Substitutions in a nanobody modelled against SdhE

The target was the FAD assembly factor SdhE from Alphaproteobacteria.

Target sequence: MTSEKLSNRARRLIYQASYTGMKETDLLLGHFAKVHLPDLNDNELDDFEALLKVGDPIIYAWVMEKEPVPMHYNTRVFQLIKKFKKI

Starting nanobody, numbered sequentially along the chain, as is the target: QVQLQESGGGLVQPGGSLRLSCAASGSISRIYSTGWYRQVPGKERELVATILDHGITVFADSARGRFTISRGNAKNTVYLQMNNLKPEDTAVYYCWSKIDAGGYISTWGQGTQVTVSS

Predicted starting complex, target first:
């Protein structure tokens, strides 16, 4: 994967984040992905993809601090999402 | 194309147990996570329990210690074992999954009623 242009992986993840099935989470994750995925390295893209697999209702609960995020998912990418939500 | 079918709901007395099942069917490459959510009329759906890829489980505080979640031997089936049920557990229980079916999709079942009353 190169950082010089939007990769096919990043394009696919942006699409997948935008059509996840919950309105509030789709807007948050889709918009976050468009802004941030171009600048993420491969490890950070792995972390974002792992979050997509968790599922929107759970991500929402973690981001809104209704439930504690497990250590496995408490990554830099997750923290960026939390900061992005406050905007 | 993908369907989730819940089963196992019903009427039970306080202190009783129920086991809910969620079976996924259709063109499915992989199921990444499956969860149970519940809804009381007039309120938003709330998390009960989820089982994630690689076996991590997540529970709401109201369920922790009383409920367990597991994958069944039957293909694409997840169970919610609910013990020591309380009237506050009365709700429609929905199954939800994140699935690979040519992309990452989310889907909900149609719900199963659980009623805890004497």

All structures and binding effects described here were computed, and none was measured.

For the T50A variant, changed in the binder's CDR2, binding to the target probably improved. The starting nanobody could not be placed reliably on SdhE, whereas this design settled with A50 against I58 in a target helix. A plain methyl group may have suited that hydrocarbon neighbor better than threonine's branched, partly polar side chain. This design became the parent.

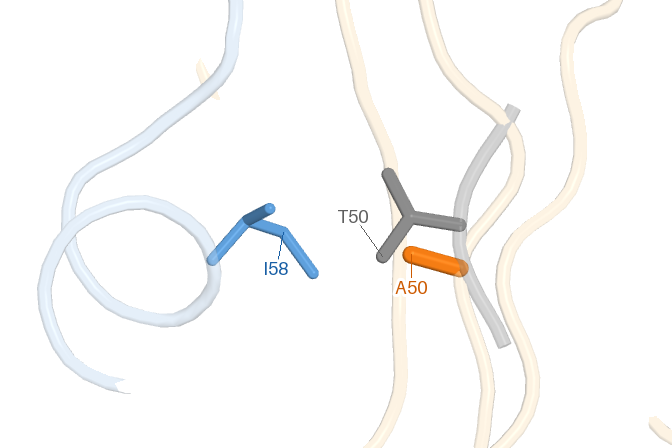
T50A beside target I58, with the old side chain in gray, the new one in orange and target residues in blue. The close-ups each come from a single predicted structure, whose polar contacts are dashed; the discussion ignores those that don't recur across predictions.

With Y32D in CDR1, A50Y in CDR2 and S106A in CDR3, binding was likely to be far poorer, and the parent was kept. No dependable binding mode emerged. In the parent, Y32 had lain against target K53, and S106 had grazed target T20, G21 and D56. A tyrosine at 50 may have been too big for the space beside target I58, though losing the ring at 32 could also have mattered.

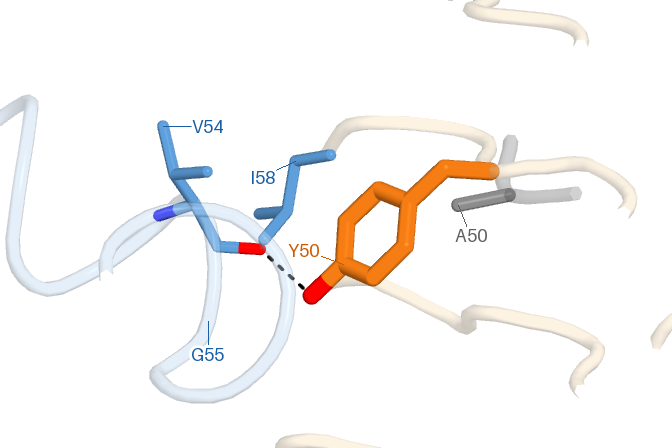
A50Y with target V54, G55 and I58.

The A50L, Y104H mutant was expected to bind far less avidly than the parent and was set aside. Its position on the target was uncertain. The parent's Y104, in CDR3, had covered target Q16, E49, L52 and K53 and hydrogen bonded to E49. Histidine offered a smaller, more polar ring for that patch, while leucine added bulk next to target I58, so either could have been responsible.

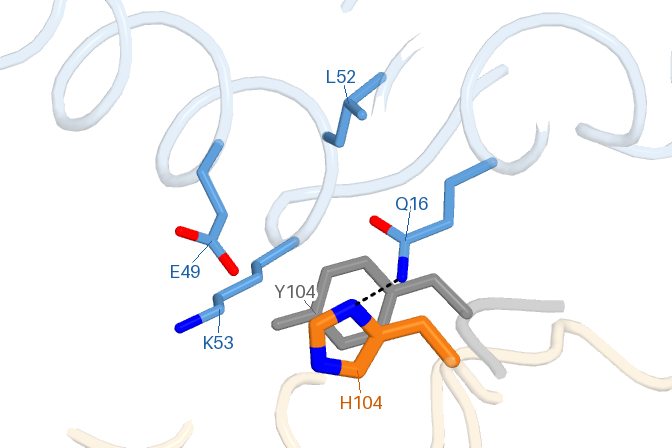
Y104H with target Q16, E49, L52 and K53.

For S33R with S106E, binding probably deteriorated sharply, and neither was kept. The model found no convincing arrangement. In CDR1, the parent's S33 had hydrogen bonded to the backbone of target K53 and V54, a close approach that arginine would struggle to reproduce. Glutamate at 106 might also have been repelled by target D56.

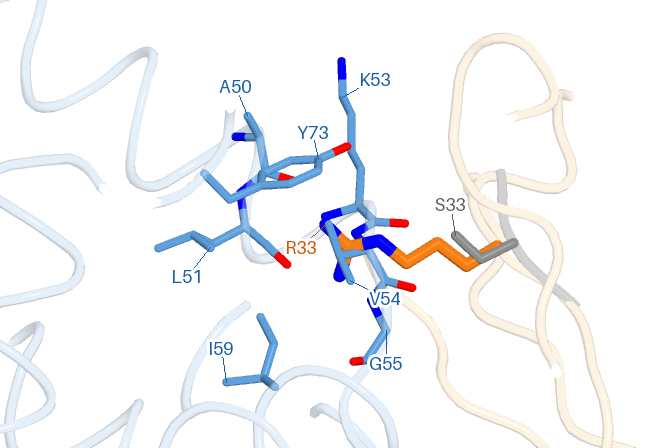
S33R laid onto the parent's pose, with target K53, V54, G55 and their neighbors.

When G103E and Y104W were made together in CDR3, binding was likely to be better. G103 had brushed target Q16, and E103 instead brushed target Y15. W104 covered the same four target residues as the tyrosine, though without the hydrogen bond to E49, and the binder's K98 lost its salt bridge to target D56. The broader indole surface may have outweighed those losses, but the two substitutions were not separated. Both passed into the new parent.

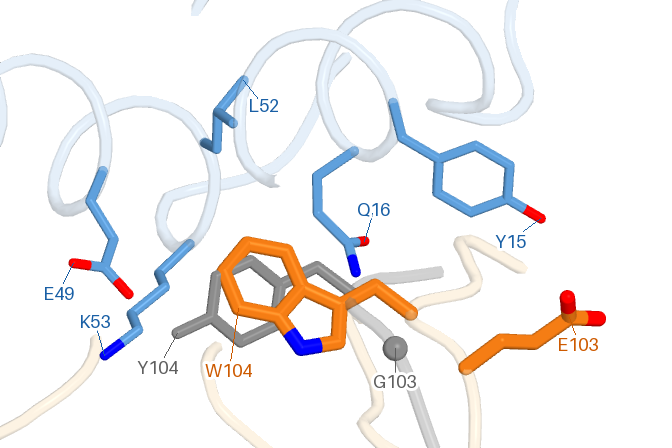
Y104W and G103E with target Y15, Q16, E49, L52 and K53.

The S106F mutant was expected to bind about as well as the parent, which stayed in place. Where serine had only skimmed target T20 and D56, F106 formed a main-chain hydrogen bond with T20 and laid its ring against target G21, M22 and P57. The K98 salt bridge returned, and binder V58 reached target I58. These gains were perhaps cancelled as the binder's Y37 lost its hydrogen bond to the target P57 backbone, its W96 left target V54, and its W108 left P57.

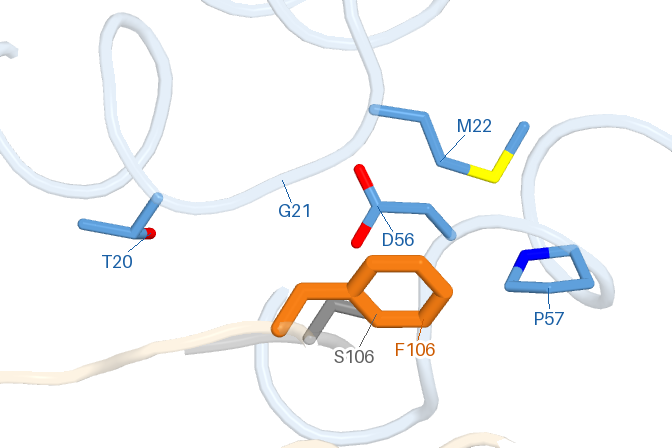
S106F with target T20, G21, M22, D56 and P57.

For the design combining Y32H, A50G and L52A, binding probably weakened, and it was dropped. The binder's L52, in CDR2, had nestled among target V54, W62 and Y73. In a shifted pose, A52 met only target V54 and I58, G50 hardly reached I58, and H32 hydrogen bonded to the target K53 backbone. Binder S33 lost its own bond there, and binder E44 came near the like charge of target E24. Trimming two side chains at once may have left the hydrophobic face poorly filled.

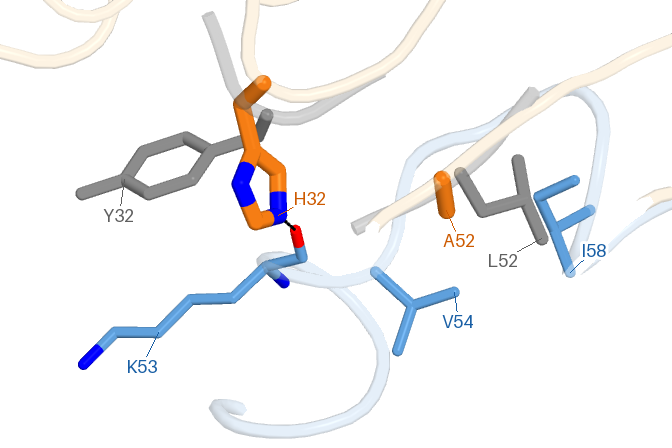
L52A and Y32H with target K53, V54 and I58, the parent laid onto the new pose.

With S33V, W96L and K98R, binding was likely to be much poorer, so the parent stood. The nanobody could not be docked with any certainty. Valine removed the hydroxyl at 33 that could bond to the target backbone. In CDR3, leucine replaced a broad ring that had rested on target V54, G55 and P57, and arginine enlarged a side chain lying against target K53. The damage could not be assigned to any one of them.

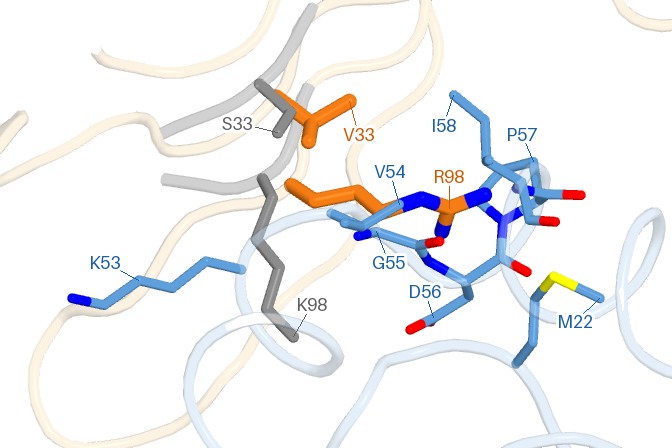
K98R and S33V laid onto the parent's pose, with target M22 and K53 through I58.

The V58I mutant, altered in CDR2, was predicted to bind much as the parent did and was not adopted. Valine had made glancing contact with target W62 and P70, and the longer isoleucine sat more firmly against W62. One extra methylene evidently counted for little on its own.

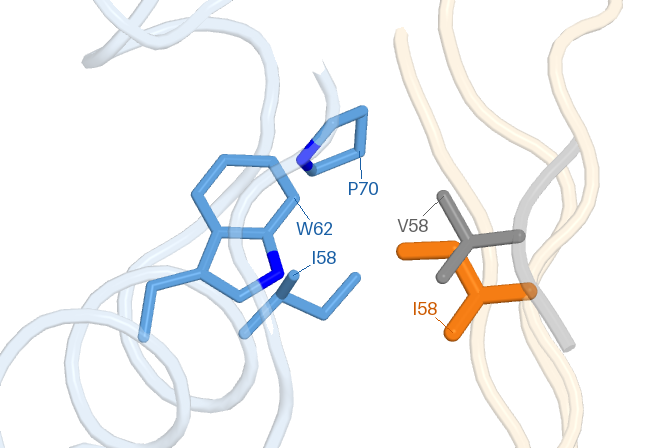
V58I with target I58, W62 and P70.

For H54G, also in CDR2, binding probably persisted unchanged, and the parent was retained. Neither histidine nor glycine had a lasting contact with the target, which would explain the indifference. Elsewhere, binder E103 picked up a hydrogen bond to target Y15, with no evident benefit.

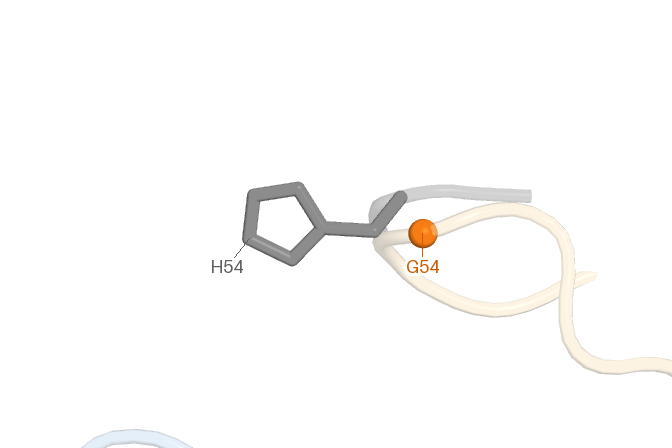
H54G, with no target residue close enough to be drawn.

When W104R and S106R were introduced, binding was likely to be far poorer, and both were discarded. No trustworthy complex was obtained. Although target E49 and D56 offered acidic partners nearby, the pair gave up the indole that had rested on target L52 and its neighbors, and put a positive charge near target K53. An aromatic face at 104 may have been worth more than possible salt bridges.

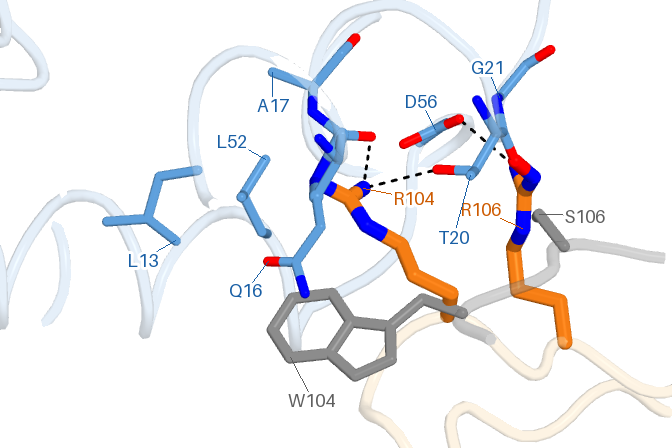
W104R and S106R with target Q16, T20, G21, L52, D56 and nearby residues.

The A50V, L52N, S106T mutant was expected to bind about as avidly as the parent and did not replace it. The pose moved, with V50 against target P57 and I58, and T106 against target T20. N52 left target W62 and Y73 but hydrogen bonded to the target V54 backbone and touched I58. Binder S33 lost both backbone bonds, while binder E44 gained a salt bridge to target K23. One set of contacts seemed to have been traded for another of similar worth.

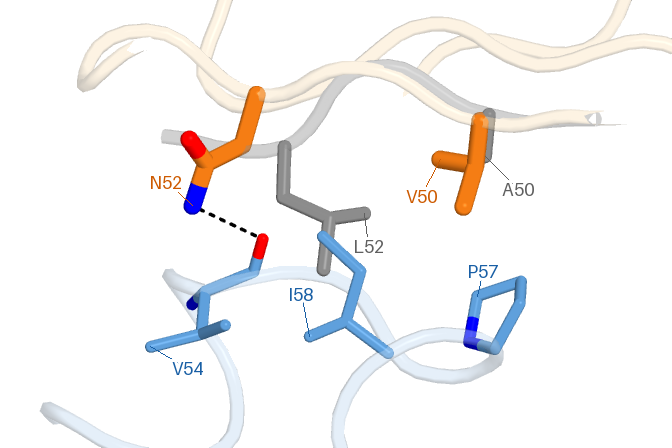
L52N and A50V with target V54, P57 and I58, the parent laid onto the new pose.

For L52D with V58W, binding probably deteriorated, and the parent was kept. W58 lay against target I58 and W62, and D52 hydrogen bonded to target Y73, but the leucine's hydrophobic contacts were gone. So were the binder's Y37 hydrogen bond, its W96 contact with target V54, and the salt bridge from its E44 to target K66. A carboxylate is costly to strip of water among nonpolar residues, which may have contributed.

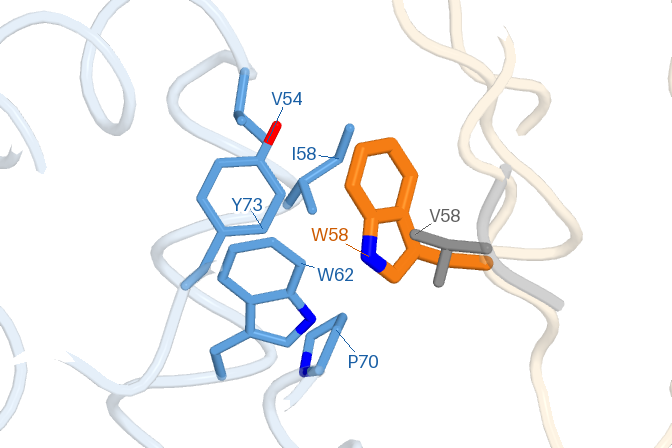
V58W with target V54, I58, W62, P70 and Y73.

With A50I, W96V and W104T, binding was likely to be much worse, and none was carried forward. The binding mode was left unresolved. Both tryptophans, one over target V54, G55 and P57 and the other over target Q16, E49, L52 and K53, gave way to short branched residues that presumably could not span those surfaces. Isoleucine may also have crowded target I58.

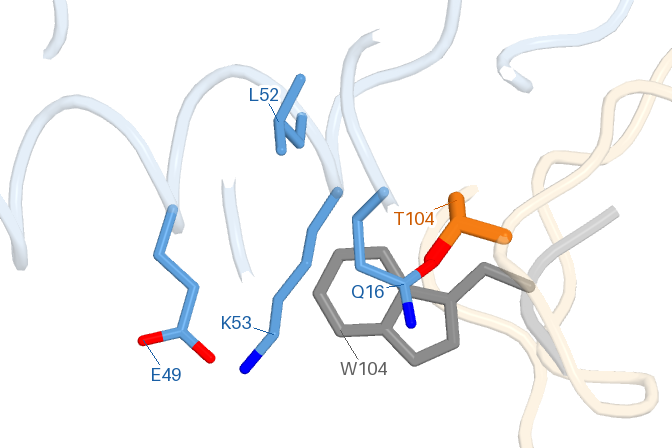
W104T laid onto the parent's pose, with target Q16, E49, L52 and K53.

The Y32T, L52F, V58F mutant was predicted to bind far less avidly than the parent and was rejected. It could not be positioned reliably. Threonine took away the ring that had lain along target K53, and the two phenylalanines may have competed for room around target W62.

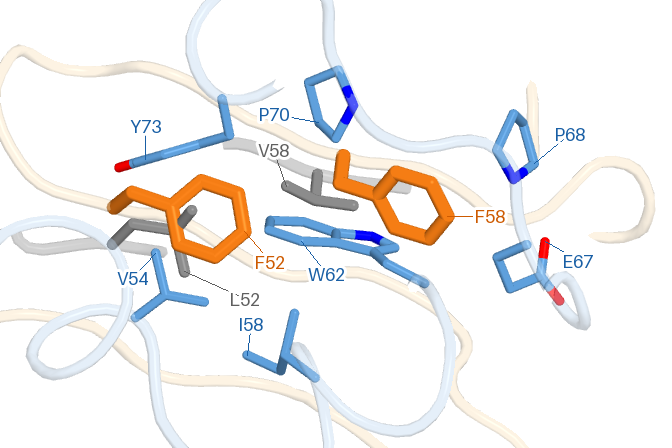
L52F and V58F with target V54, I58, W62, P70, Y73 and nearby residues.

For Y32F with L52W, binding probably deteriorated greatly, leaving the parent in place. F32 still lay against target K53, and W52 added target I58 to the leucine's three partners. However, the pose shifted. Despite new contacts such as binder Y37 with target M22, the binder's S33 and Y37 lost hydrogen bonds to the backbone of target K53 and P57, respectively. The indole may have pushed the nanobody off its seat, although the contacts did not fully explain so large a drop.

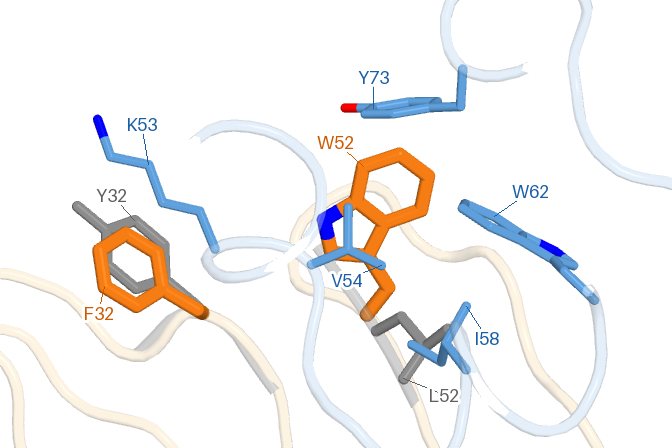
L52W and Y32F with target K53, V54, I58, W62 and Y73, the parent laid onto the new pose.

When L52V, V58I and S106F were combined, binding was likely to be better, and this design became the parent. V52 kept only target V54, while the binder's I58 met target I58 and W62. F106 again bonded to target T20 through the main chain and covered target G21, M22, D56 and P57. Binder K98 gained hydrogen bonds to T20, and binder D61 a backbone hydrogen bond to target E67, though the Y37 bond and some peripheral packing were lost. Since V58I and S106F had each been neutral alone, the gain presumably came from L52V or from the combination, perhaps because the smaller valine let the other two settle.

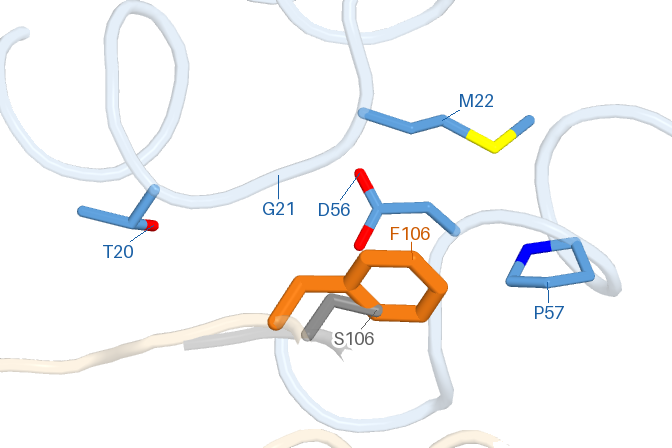
S106F with target T20, G21, M22, D56 and P57.

The S33D, V52T, I58G mutant was expected to bind far less avidly than this parent and was not kept. No credible placement was found. Aspartate could not donate a hydrogen bond to backbone carbonyls as serine can, threonine brought a hydroxyl up to target V54, and glycine removed the side chain that had met target I58 and W62. Any of these could have contributed.

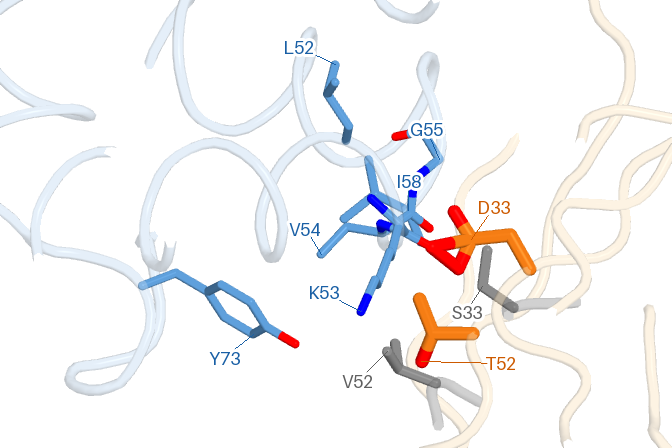
S33D and V52T with target L52, K53, V54, G55, I58 and Y73.

The best design overall carried T50A, L52V, V58I, G103E, Y104W and S106F. It was predicted to bind far better than the starting nanobody, with moderate confidence in the modelled interface.

Final sequence: QVQLQESGGGLVQPGGSLRLSCAASGSISRIYSTGWYRQVPGKERELVAAIVDHGITIFADSARGRFTISRGNAKNTVYLQMNNLKPEDTAVYYCWSKIDAGEWIFTWGQGTQVTVSS

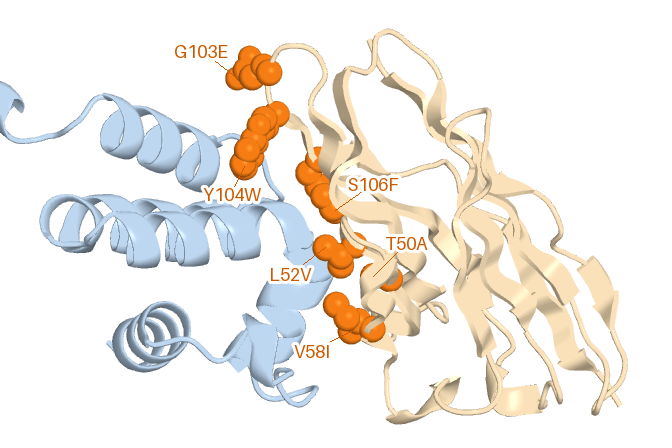
The whole final complex, with the target in pale blue, the binder in pale orange and side chains that differ from the start as orange spheres.

Taken together, the predictions favored close, mostly hydrophobic coverage of the target's K53 to W62 stretch. On the binder, that meant alanine at 50 against target I58, a modest aliphatic residue at 52 against V54, and isoleucine at 58 against I58 and W62. It also meant keeping Y32 along target K53, S33 bonded to the K53 and V54 backbone, and W96 over G55, P57 and I58. In CDR3 they favored tryptophan at 104 over target Q16, T20, L52 and K53, and, alongside the CDR2 changes, phenylalanine at 106 against G21, M22 and P57. Around this core, binder E103 bonded to target Y15, and binder K98, E44 and R45 paired with target D56, K66 and E24, respectively.

The predictions argued against residues larger than valine at 50, aromatics or aspartate at 52, replacing S33, shrinking the rings at 96 or 104, and charges at 106. Those warnings all came from designs with several substitutions, so they apply more firmly to the combinations than to any single change.